# Side-chain changes in a minibinder against an Acidobacteriota DUF3606 protein

The target is a DUF3606 domain-containing protein from Acidobacteriota.

Target sequence: MNENTASEVDNDTGNIELLQKLKAQAFGNDNDKLALALGRPVEEIEAWLGGAEIDEDAQEKIHALATVRLNSGNQAAG

Starting binder: MSELRRKIEAISRIQESLQKHLKPEIRKRGIKDEDEVSRLIERFLEYLLERNKDIKLTEEEIKDILAVMKSILAREIKKQ

Predicted complex (target, then binder):
């Protein structure tokens, strides 16, 4: 019920949304490939997708990977 | 099964090593050219793989490491 207080939560909503996007749009819905790309255990990927807290190291990698794989709208429009 | 886990752990170590060694080097040398950072990452990754011959990565896995590290380490340029 009170699972997200947008903006003030450290890394929950924005990072989870980005992780979900990466999985669906760049990694073929394959948690193993996502784990390889992030350098983190598959179990952590699964936990984060289920609502577990994402640490700062993972946040940096998720954002970096999204920048190169999702192309922030300038290059992937097409 | 254990093969996937070993690869993930190896990639984790590579990412840590690239960041720990290259972030300070970029700052110390004042590198501002992203192409130079990319070449530095490639050379250091090659070095790491030569030292850790039991790590076997596919071309796709290597491309992801390079892309992620280039993005992360290019941010060091912008912080200067």
């Amino acid at each position: 019920m009170n699972e997200n207080t947008a903006s003030e939560v450290d890394n929950d909503t924005g990072n989870i949304e980005l992780l979900q996007k990466l999985k669906a749009q760049a990694f073929g819905n394959d948690n193993d490939k996502l784990a390889l790309a992030l350098g983190r255990p598959v179990e952590e990927i699964e936990a984060w997708l289920g609502g577990a807290e994402i640490d700062e190291d993972a946040q940096e990698k998720i954002h970096a990977l999204a920048t190169v794989r999702l192309n922030s709208g300038n290059q992937a429009a097409g | 099964m254990s093969e996937l886990r070993r690869k993930i752990e190896a990639i984790s170590r590579i990412q840590e090593s690239l960041q720990k060694h290259l972030k300070p080097e970029i700052r110390k040398r004042g590198i501002k050219d992203e192409d130079e950072v990319s070449r530095l990452i490639e050379r250091f990754l090659e070095y790491l793989l030569e030292r850790n011959k039991d790590i076997k990565l596919t071309e796709e896995e290597i491309k992801d490491i390079l892309a992620v590290m280039k993005s992360i380490l290019a941010r060091e340029i912008k912080k200067q």

All structures and binding effects here are computed predictions, not laboratory measurements.

## Isoleucine 11 to leucine

Ile11, on the binder's first helix, rests against target Leu36. With leucine in its place, predicted binding is weaker, and the starting design remains the current lead.

Leu11 still reaches target Leu36, but binder Ile8 loses its packing against target Gly39. Leucine and isoleucine are the same size, so shape probably matters: isoleucine branches at the beta carbon, right beside the backbone, and leucine one carbon farther out.

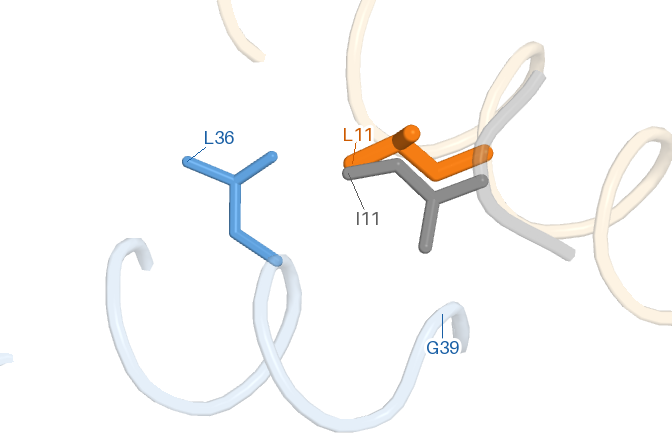
Isoleucine 11 to leucine, with the old side chain gray, the new one orange, and target Leu36 and Gly39 blue. In every panel, a dashed line is a polar contact in that particular model; a bond that most other predictions lack is treated as absent in the text.

## Glutamine 15 to leucine, alanine 67 to arginine, arginine 75 to lysine

Binder Gln15 hydrogen-bonds to the target's Ala37 backbone and to target Lys61, which it also lies against. On the binder's third helix, Ala67 meets target Val68 and Arg75 grazes target His63. This variant is far inferior by the score.

It has no reliable bound arrangement, so new contacts cannot be read. Leucine cannot make glutamine's side-chain hydrogen bonds, and arginine may be too bulky and polar beside target Val68, but no single change can be blamed.

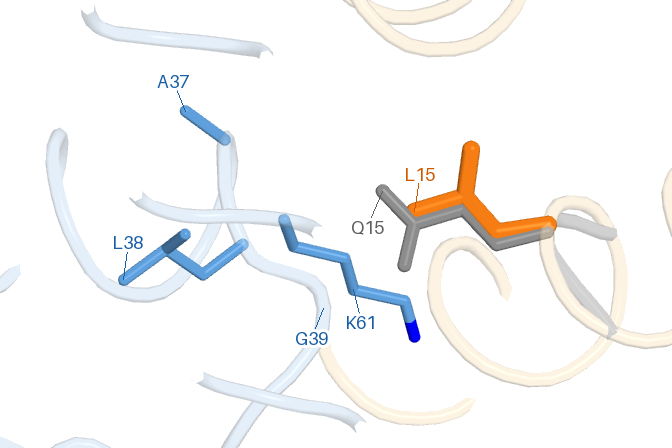
Glutamine 15 to leucine, overlaid on the earlier design's pose, with target Ala37, Leu38, Gly39 and Lys61.

## Leucine 4 to alanine, lysine 7 to methionine, isoleucine 11 to tyrosine

These first-helix residues all lean on target Leu36, and binder Leu4 also touches target Asp32. Predicted binding is much weaker after the changes.

Ala4 has no lasting contact, Met7 only brushes target Leu36, and Tyr11 lies across target Leu36 and Ala37. Thinner coverage of that hydrophobic leucine is a plausible cause, though the tyrosine's bulk could contribute.

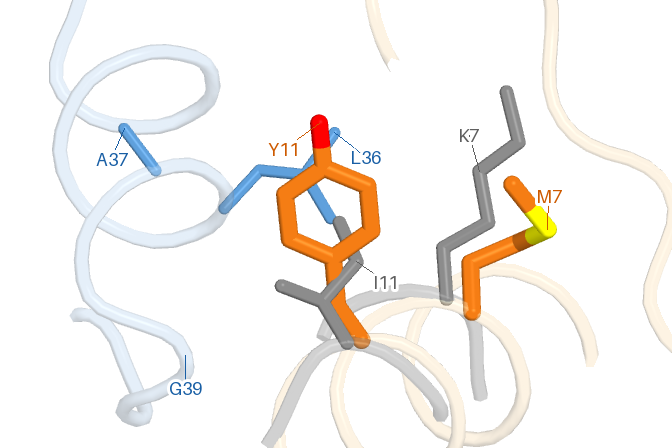
Isoleucine 11 to tyrosine and lysine 7 to methionine, near target Leu36, Ala37 and Gly39.

## Isoleucine 11 to histidine

This change puts a polar ring where binder Ile11 meets target Leu36. The result is inferior to the current lead by the score.

His11 keeps that contact and hydrogen-bonds to the same residue's backbone, while binder Ile72 picks up target Glu60. As with leucine, however, binder Ile8 comes away from target Gly39. The added hydrogen bond apparently does not make up for a poorer fit.

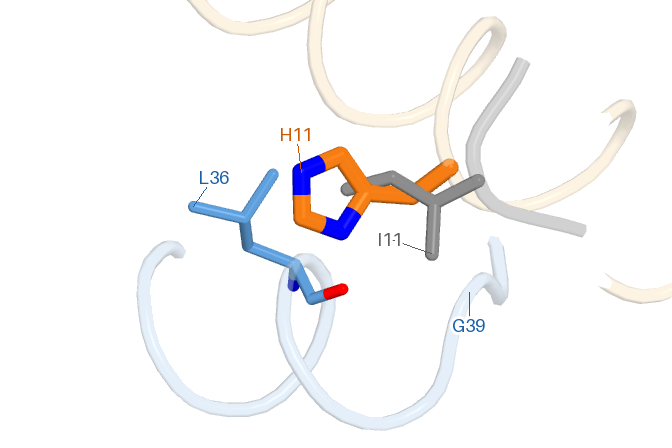
Isoleucine 11 to histidine beside target Leu36 and Gly39.

## Lysine 7 to tyrosine, isoleucine 8 to tryptophan, serine 71 to isoleucine

In the binder, Lys7 touches target Leu36, Ile8 nestles among target Ala35, Leu36, Gly39 and Arg40, and Ser71 faces target Ala64. The changes leave predicted binding weaker.

Trp8 extends to target Pro41 and Val42 but gives up Gly39. Binder Ile71 adds target Thr67, and binder Val68 adds target Ala64. Meanwhile, target Leu36 loses binder Leu4 and is only skimmed by Tyr7. The wider footprint may come at the expense of more useful central packing.

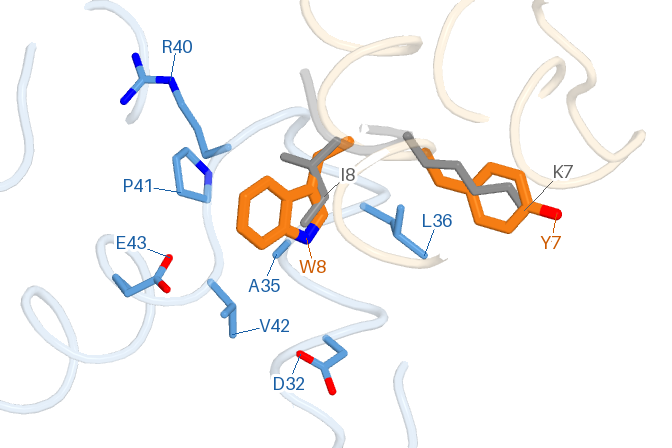
Isoleucine 8 to tryptophan and lysine 7 to tyrosine, with target Asp32, Ala35, Leu36 and Arg40 through Glu43.

## Isoleucine 8 to histidine

Binder Ile8 spans the target's helical Ala35 and Leu36 and the adjoining loop at Gly39 and Arg40. Changing it alone to histidine gives weaker predicted binding.

His8 retains the helix contacts and loses the loop. A branched aliphatic side chain seems to fill this corner better than a flat ring, which also fits the tryptophan variant.

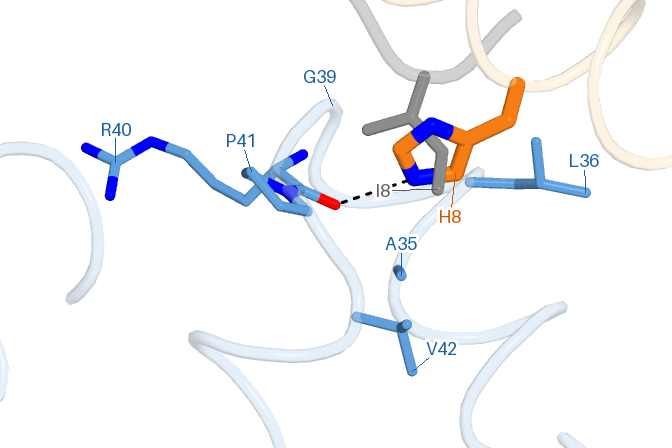
Isoleucine 8 to histidine among target Ala35, Leu36 and Gly39 through Val42.

## Lysine 63 to aspartate, aspartate 64 to asparagine, valine 68 to isoleucine

On the binder's third helix, Lys63 has no regular partner, Asp64 touches target Ala37 and forms a salt bridge with target Arg69, and Val68 meets target Leu65. Predicted binding is stronger, and this variant becomes the current lead.

Asn64 hydrogen-bonds to target Arg69 and settles against target Phe27, Ala37 and Leu65. Ile68 reaches target Leu38 and Lys61 as well as Leu65, and Asp63 lightly touches target Arg69. Binder Gln15 also gains a hydrogen bond to the target's Leu38 backbone.

A neutral amide is probably easier to bury among hydrophobic residues than a carboxylate, and isoleucine's extra carbon may fill spare room. The individual contributions cannot be separated.

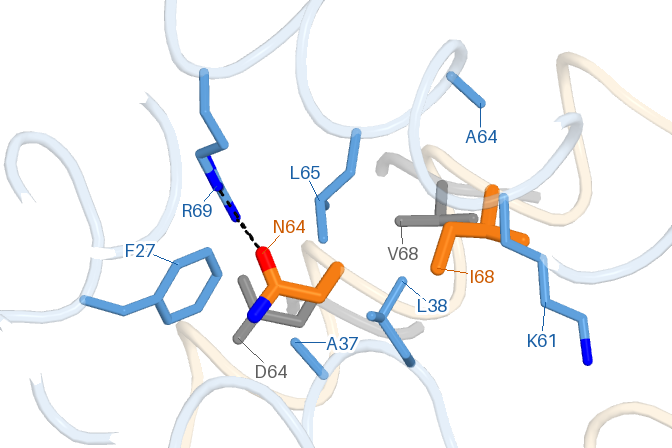
Aspartate 64 to asparagine and valine 68 to isoleucine, with target Phe27, Ala37, Leu38, Lys61, Leu65 and Arg69.

## Lysine 23 to arginine

Lys23, farther along the binder's first helix, has no consistent target contact. With arginine there, predicted binding is about the same, and the change is not kept.

Arg23 just reaches target Glu60, and binder Ser12 recovers a hydrogen bond to the target's Gly39 backbone that the starting design had. Neither appears to add much.

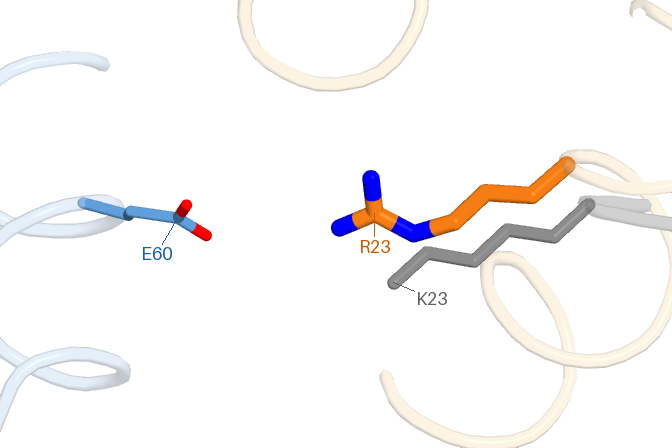
Lysine 23 to arginine near target Glu60.

## Isoleucine 11 to valine, aspartate 63 to glutamate, isoleucine 77 to valine

In the current lead, Ile11 touches target Leu36 and Gly39, Asp63 grazes target Arg69, and Ile77 has no persistent target contact. The variant is roughly level by the score, so the lead stands.

Val11 and Glu63 reproduce the old contacts. Binder Glu61 replaces binder Leu4 against target Leu36, and binder Gln15 loses its bond to target Leu38. Valine may be tolerated because it shares isoleucine's beta branch.

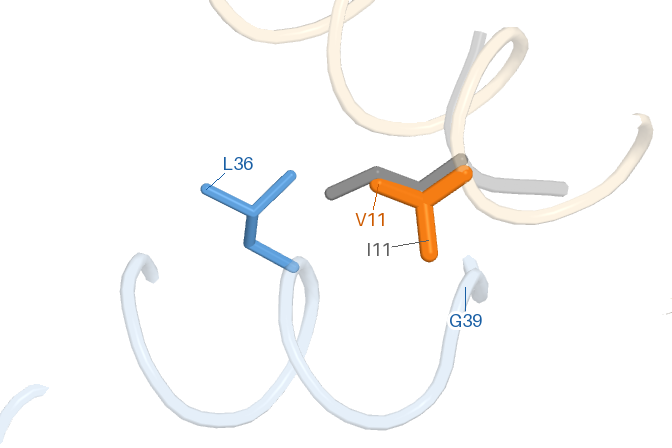
Isoleucine 11 to valine against target Leu36 and Gly39.

## Isoleucine 11 to valine, leucine 49 to methionine, serine 71 to threonine

Binder Ile11 sits on target Leu36 and Gly39, binder Ser71 sits on target Ala64, and Leu49, in the binder's second helix, has no regular target partner. This combination is superior by the score, and all of it carries forward.

Val11 and Thr71 keep their predecessors' partners, and Met49 stays out of the interface. Target Leu36 again trades binder Leu4 for binder Glu61, while target Leu38 loses binder Gln15 and Ile68. These contacts do not explain the gain. Since valine also appears in the preceding, neutral variant, threonine or methionine may be responsible, but neither is tested alone.

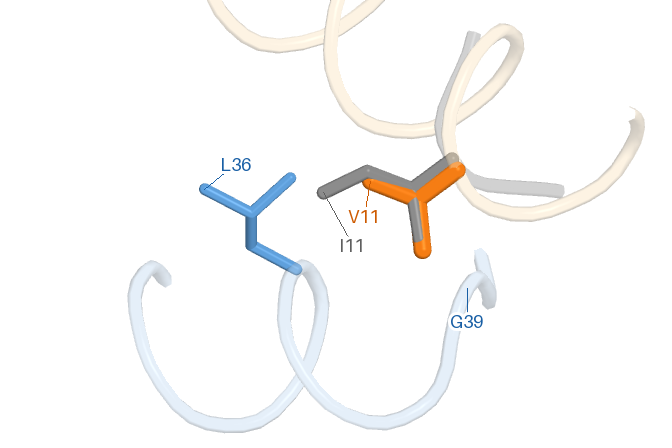
Isoleucine 11 to valine in this combination, with target Leu36 and Gly39.

## Methionine 1 to serine

Met1, at the binder's amino terminus, makes no sustained contact with the target. Predicted binding is stronger with serine, making this the current lead.

Ser1 does not engage the target either, so the contacts offer no explanation.

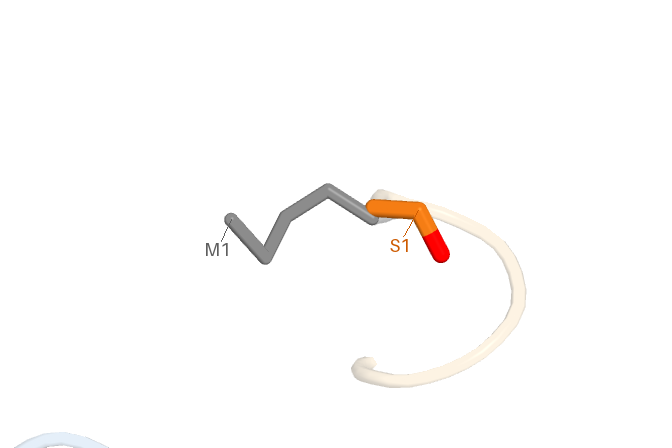
Methionine 1 to serine, with no target residue close enough to draw.

## Serine 2 to alanine, glutamate 16 to serine, lysine 23 to arginine

None of these first-helix residues holds a regular target contact. Changing them leaves predicted binding essentially unchanged, and the variant is set aside.

Ala2 and Ser16 remain uninvolved, while Arg23 now forms a salt bridge with target Glu60. Charge pairs at an interface's edge often yield little because water already solvates both partners well, which may apply here.

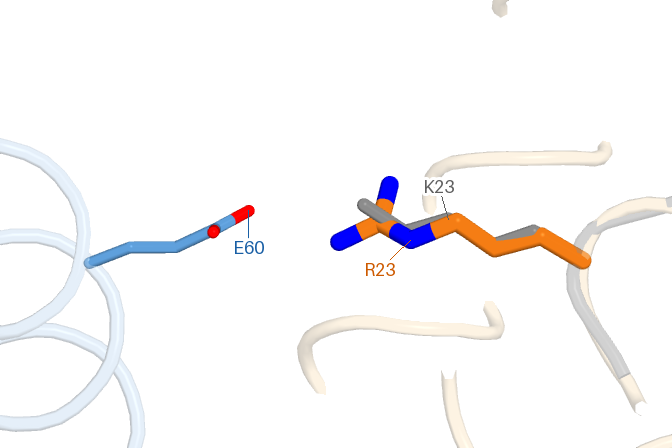
Lysine 23 to arginine, shown with target Glu60.

## Glutamine 19 to leucine

Binder Gln19 makes glancing contact with target Asp57, Glu60 and Lys61. By the score, the leucine variant is comparable to the current lead, which stays in place.

Leu19 has no stable target contact, suggesting that the glutamine's light touches contribute little.

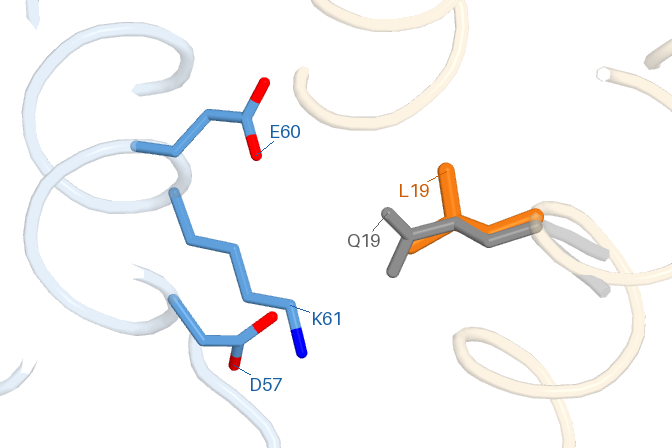
Glutamine 19 to leucine near target Asp57, Glu60 and Lys61.

## Serine 12 to glycine, lysine 28 to arginine, leucine 57 to phenylalanine

Binder Ser12 rests on target Gly39. Lys28, in the binder's first helix, and Leu57, in a loop, lack regular target partners. Predicted binding hardly moves, and none of the changes is retained.

Gly12 only brushes target Gly39, binder Val11 slips off target Leu36, and Arg28 and Phe57 add no lasting contact. The serine side chain looks dispensable in this setting.

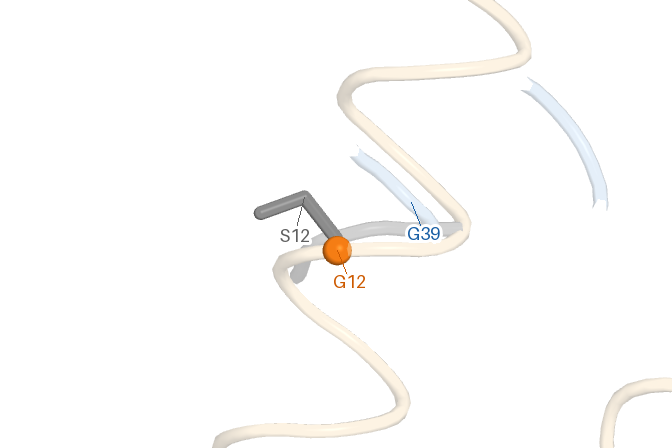
Serine 12 to glycine beside target Gly39.

## Serine 12 to glycine, glutamate 61 to threonine, arginine 75 to alanine

In the current lead, Ser12 meets target Gly39, Glu61 lies against target Leu36, and Arg75 forms a salt bridge with target Glu60. The variant is about equal by the score and is not adopted.

Gly12 again grazes target Gly39, Thr61 maintains the packing, and Ala75 loses the salt bridge. Binder Asn64 regains target Leu65, while binder Lys7 and Val11 leave target Leu36. The salt bridge seems optional, although gains and losses could be cancelling.

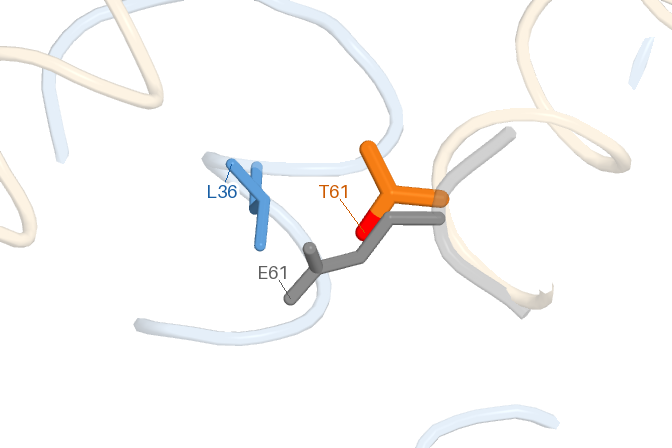
Glutamate 61 to threonine next to target Leu36.

## Arginine 27 to lysine

Arg27, late in the binder's first helix, does not consistently touch the target. Lysine gives similar predicted binding, so arginine stays.

Lys27 is no more involved, and conserving the charge away from the interface probably disturbs little.

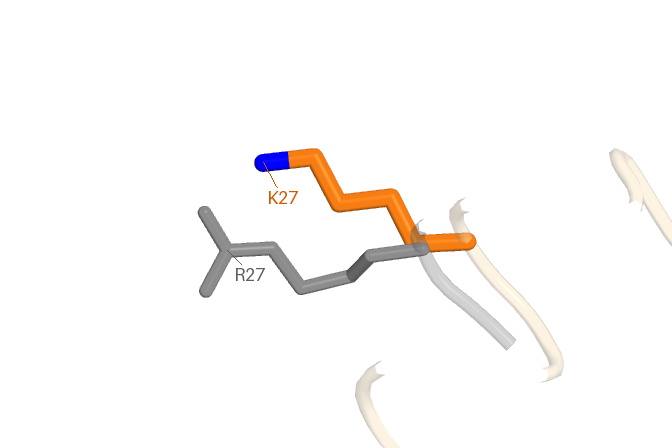
Arginine 27 to lysine, with no target residue near enough to show.

## Lysine 7 to arginine, glutamate 61 to aspartate, isoleucine 72 to leucine

Binder Lys7 and Glu61 both touch target Leu36, while binder Ile72 covers target Glu60, Lys61 and Ala64. Predicted binding is on a par with the current lead, which is retained.

Arg7 and Asp61 still meet target Leu36, and Leu72 keeps target Glu60 and Ala64 but loses Lys61. Binder Val11 leaves target Leu36, and binder Gln15 drops its bond to the target's Ala37 backbone. The interface appears able to absorb these conservative changes.

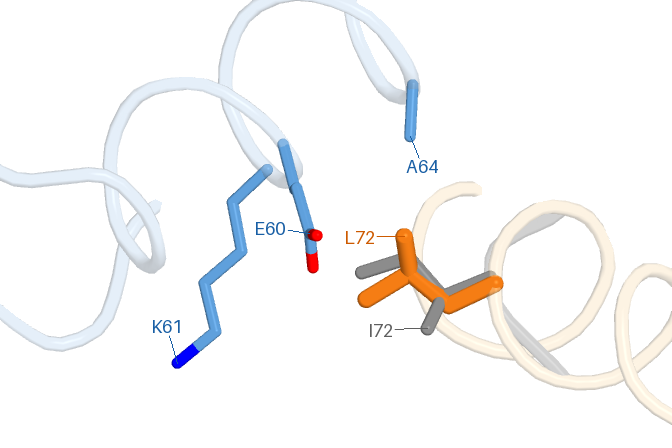
Isoleucine 72 to leucine with target Glu60, Lys61 and Ala64.

## The resulting design

The best design overall is the lead established by methionine 1 to serine. It also carries isoleucine 11 to valine, leucine 49 to methionine, lysine 63 to aspartate, aspartate 64 to asparagine, valine 68 to isoleucine and serine 71 to threonine. Its predicted binding is much stronger than the starting design's, and its interface is modelled with confidence.

Final sequence: SSELRRKIEAVSRIQESLQKHLKPEIRKRGIKDEDEVSRLIERFLEYLMERNKDIKLTEEEIDNILAIMKTILAREIKKQ

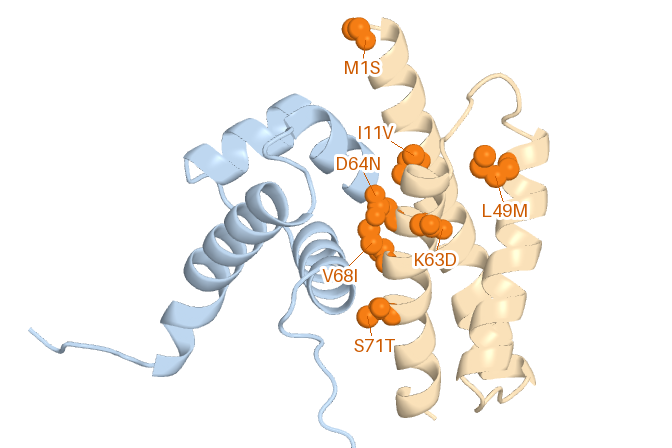
The whole final complex, with the target pale blue, the binder pale orange, and side chains that differ from the start as orange spheres.

## What this target wants from a binder

On the binder's first helix, the predictions favor compact, beta-branched hydrophobic residues against target Leu36 and the Gly39 loop: isoleucine at position 8, and valine or isoleucine at 11. Binder Leu4, Lys7 and Gln15 are present in every lead, with the glutamine hydrogen-bonding to target Ala37 and Lys61. Their individual importance is less certain, since they are changed only in combinations.

On the third helix, the favored set includes a neutral amide at binder position 64, between target Phe27, Ala37 and Arg69, with an acidic neighbor at 63. Aliphatic residues at binder positions 68 and 72 cover the target helix around Lys61, Ala64 and Leu65. Small residues complete this face, with binder Ala67 on target Val68 and binder Thr71 on target Ala64.

The predictions disfavor rings at binder positions 8 and 11, as well as leucine at 11. The largest losses come from combinations that thin the packing around target Leu36 while adding tyrosine, or that replace binder Gln15 while putting arginine at 67. Salt bridges to target Glu60 make little apparent difference. Overall, the predictions favor a close fit at the center of the site over extra contacts at its edge.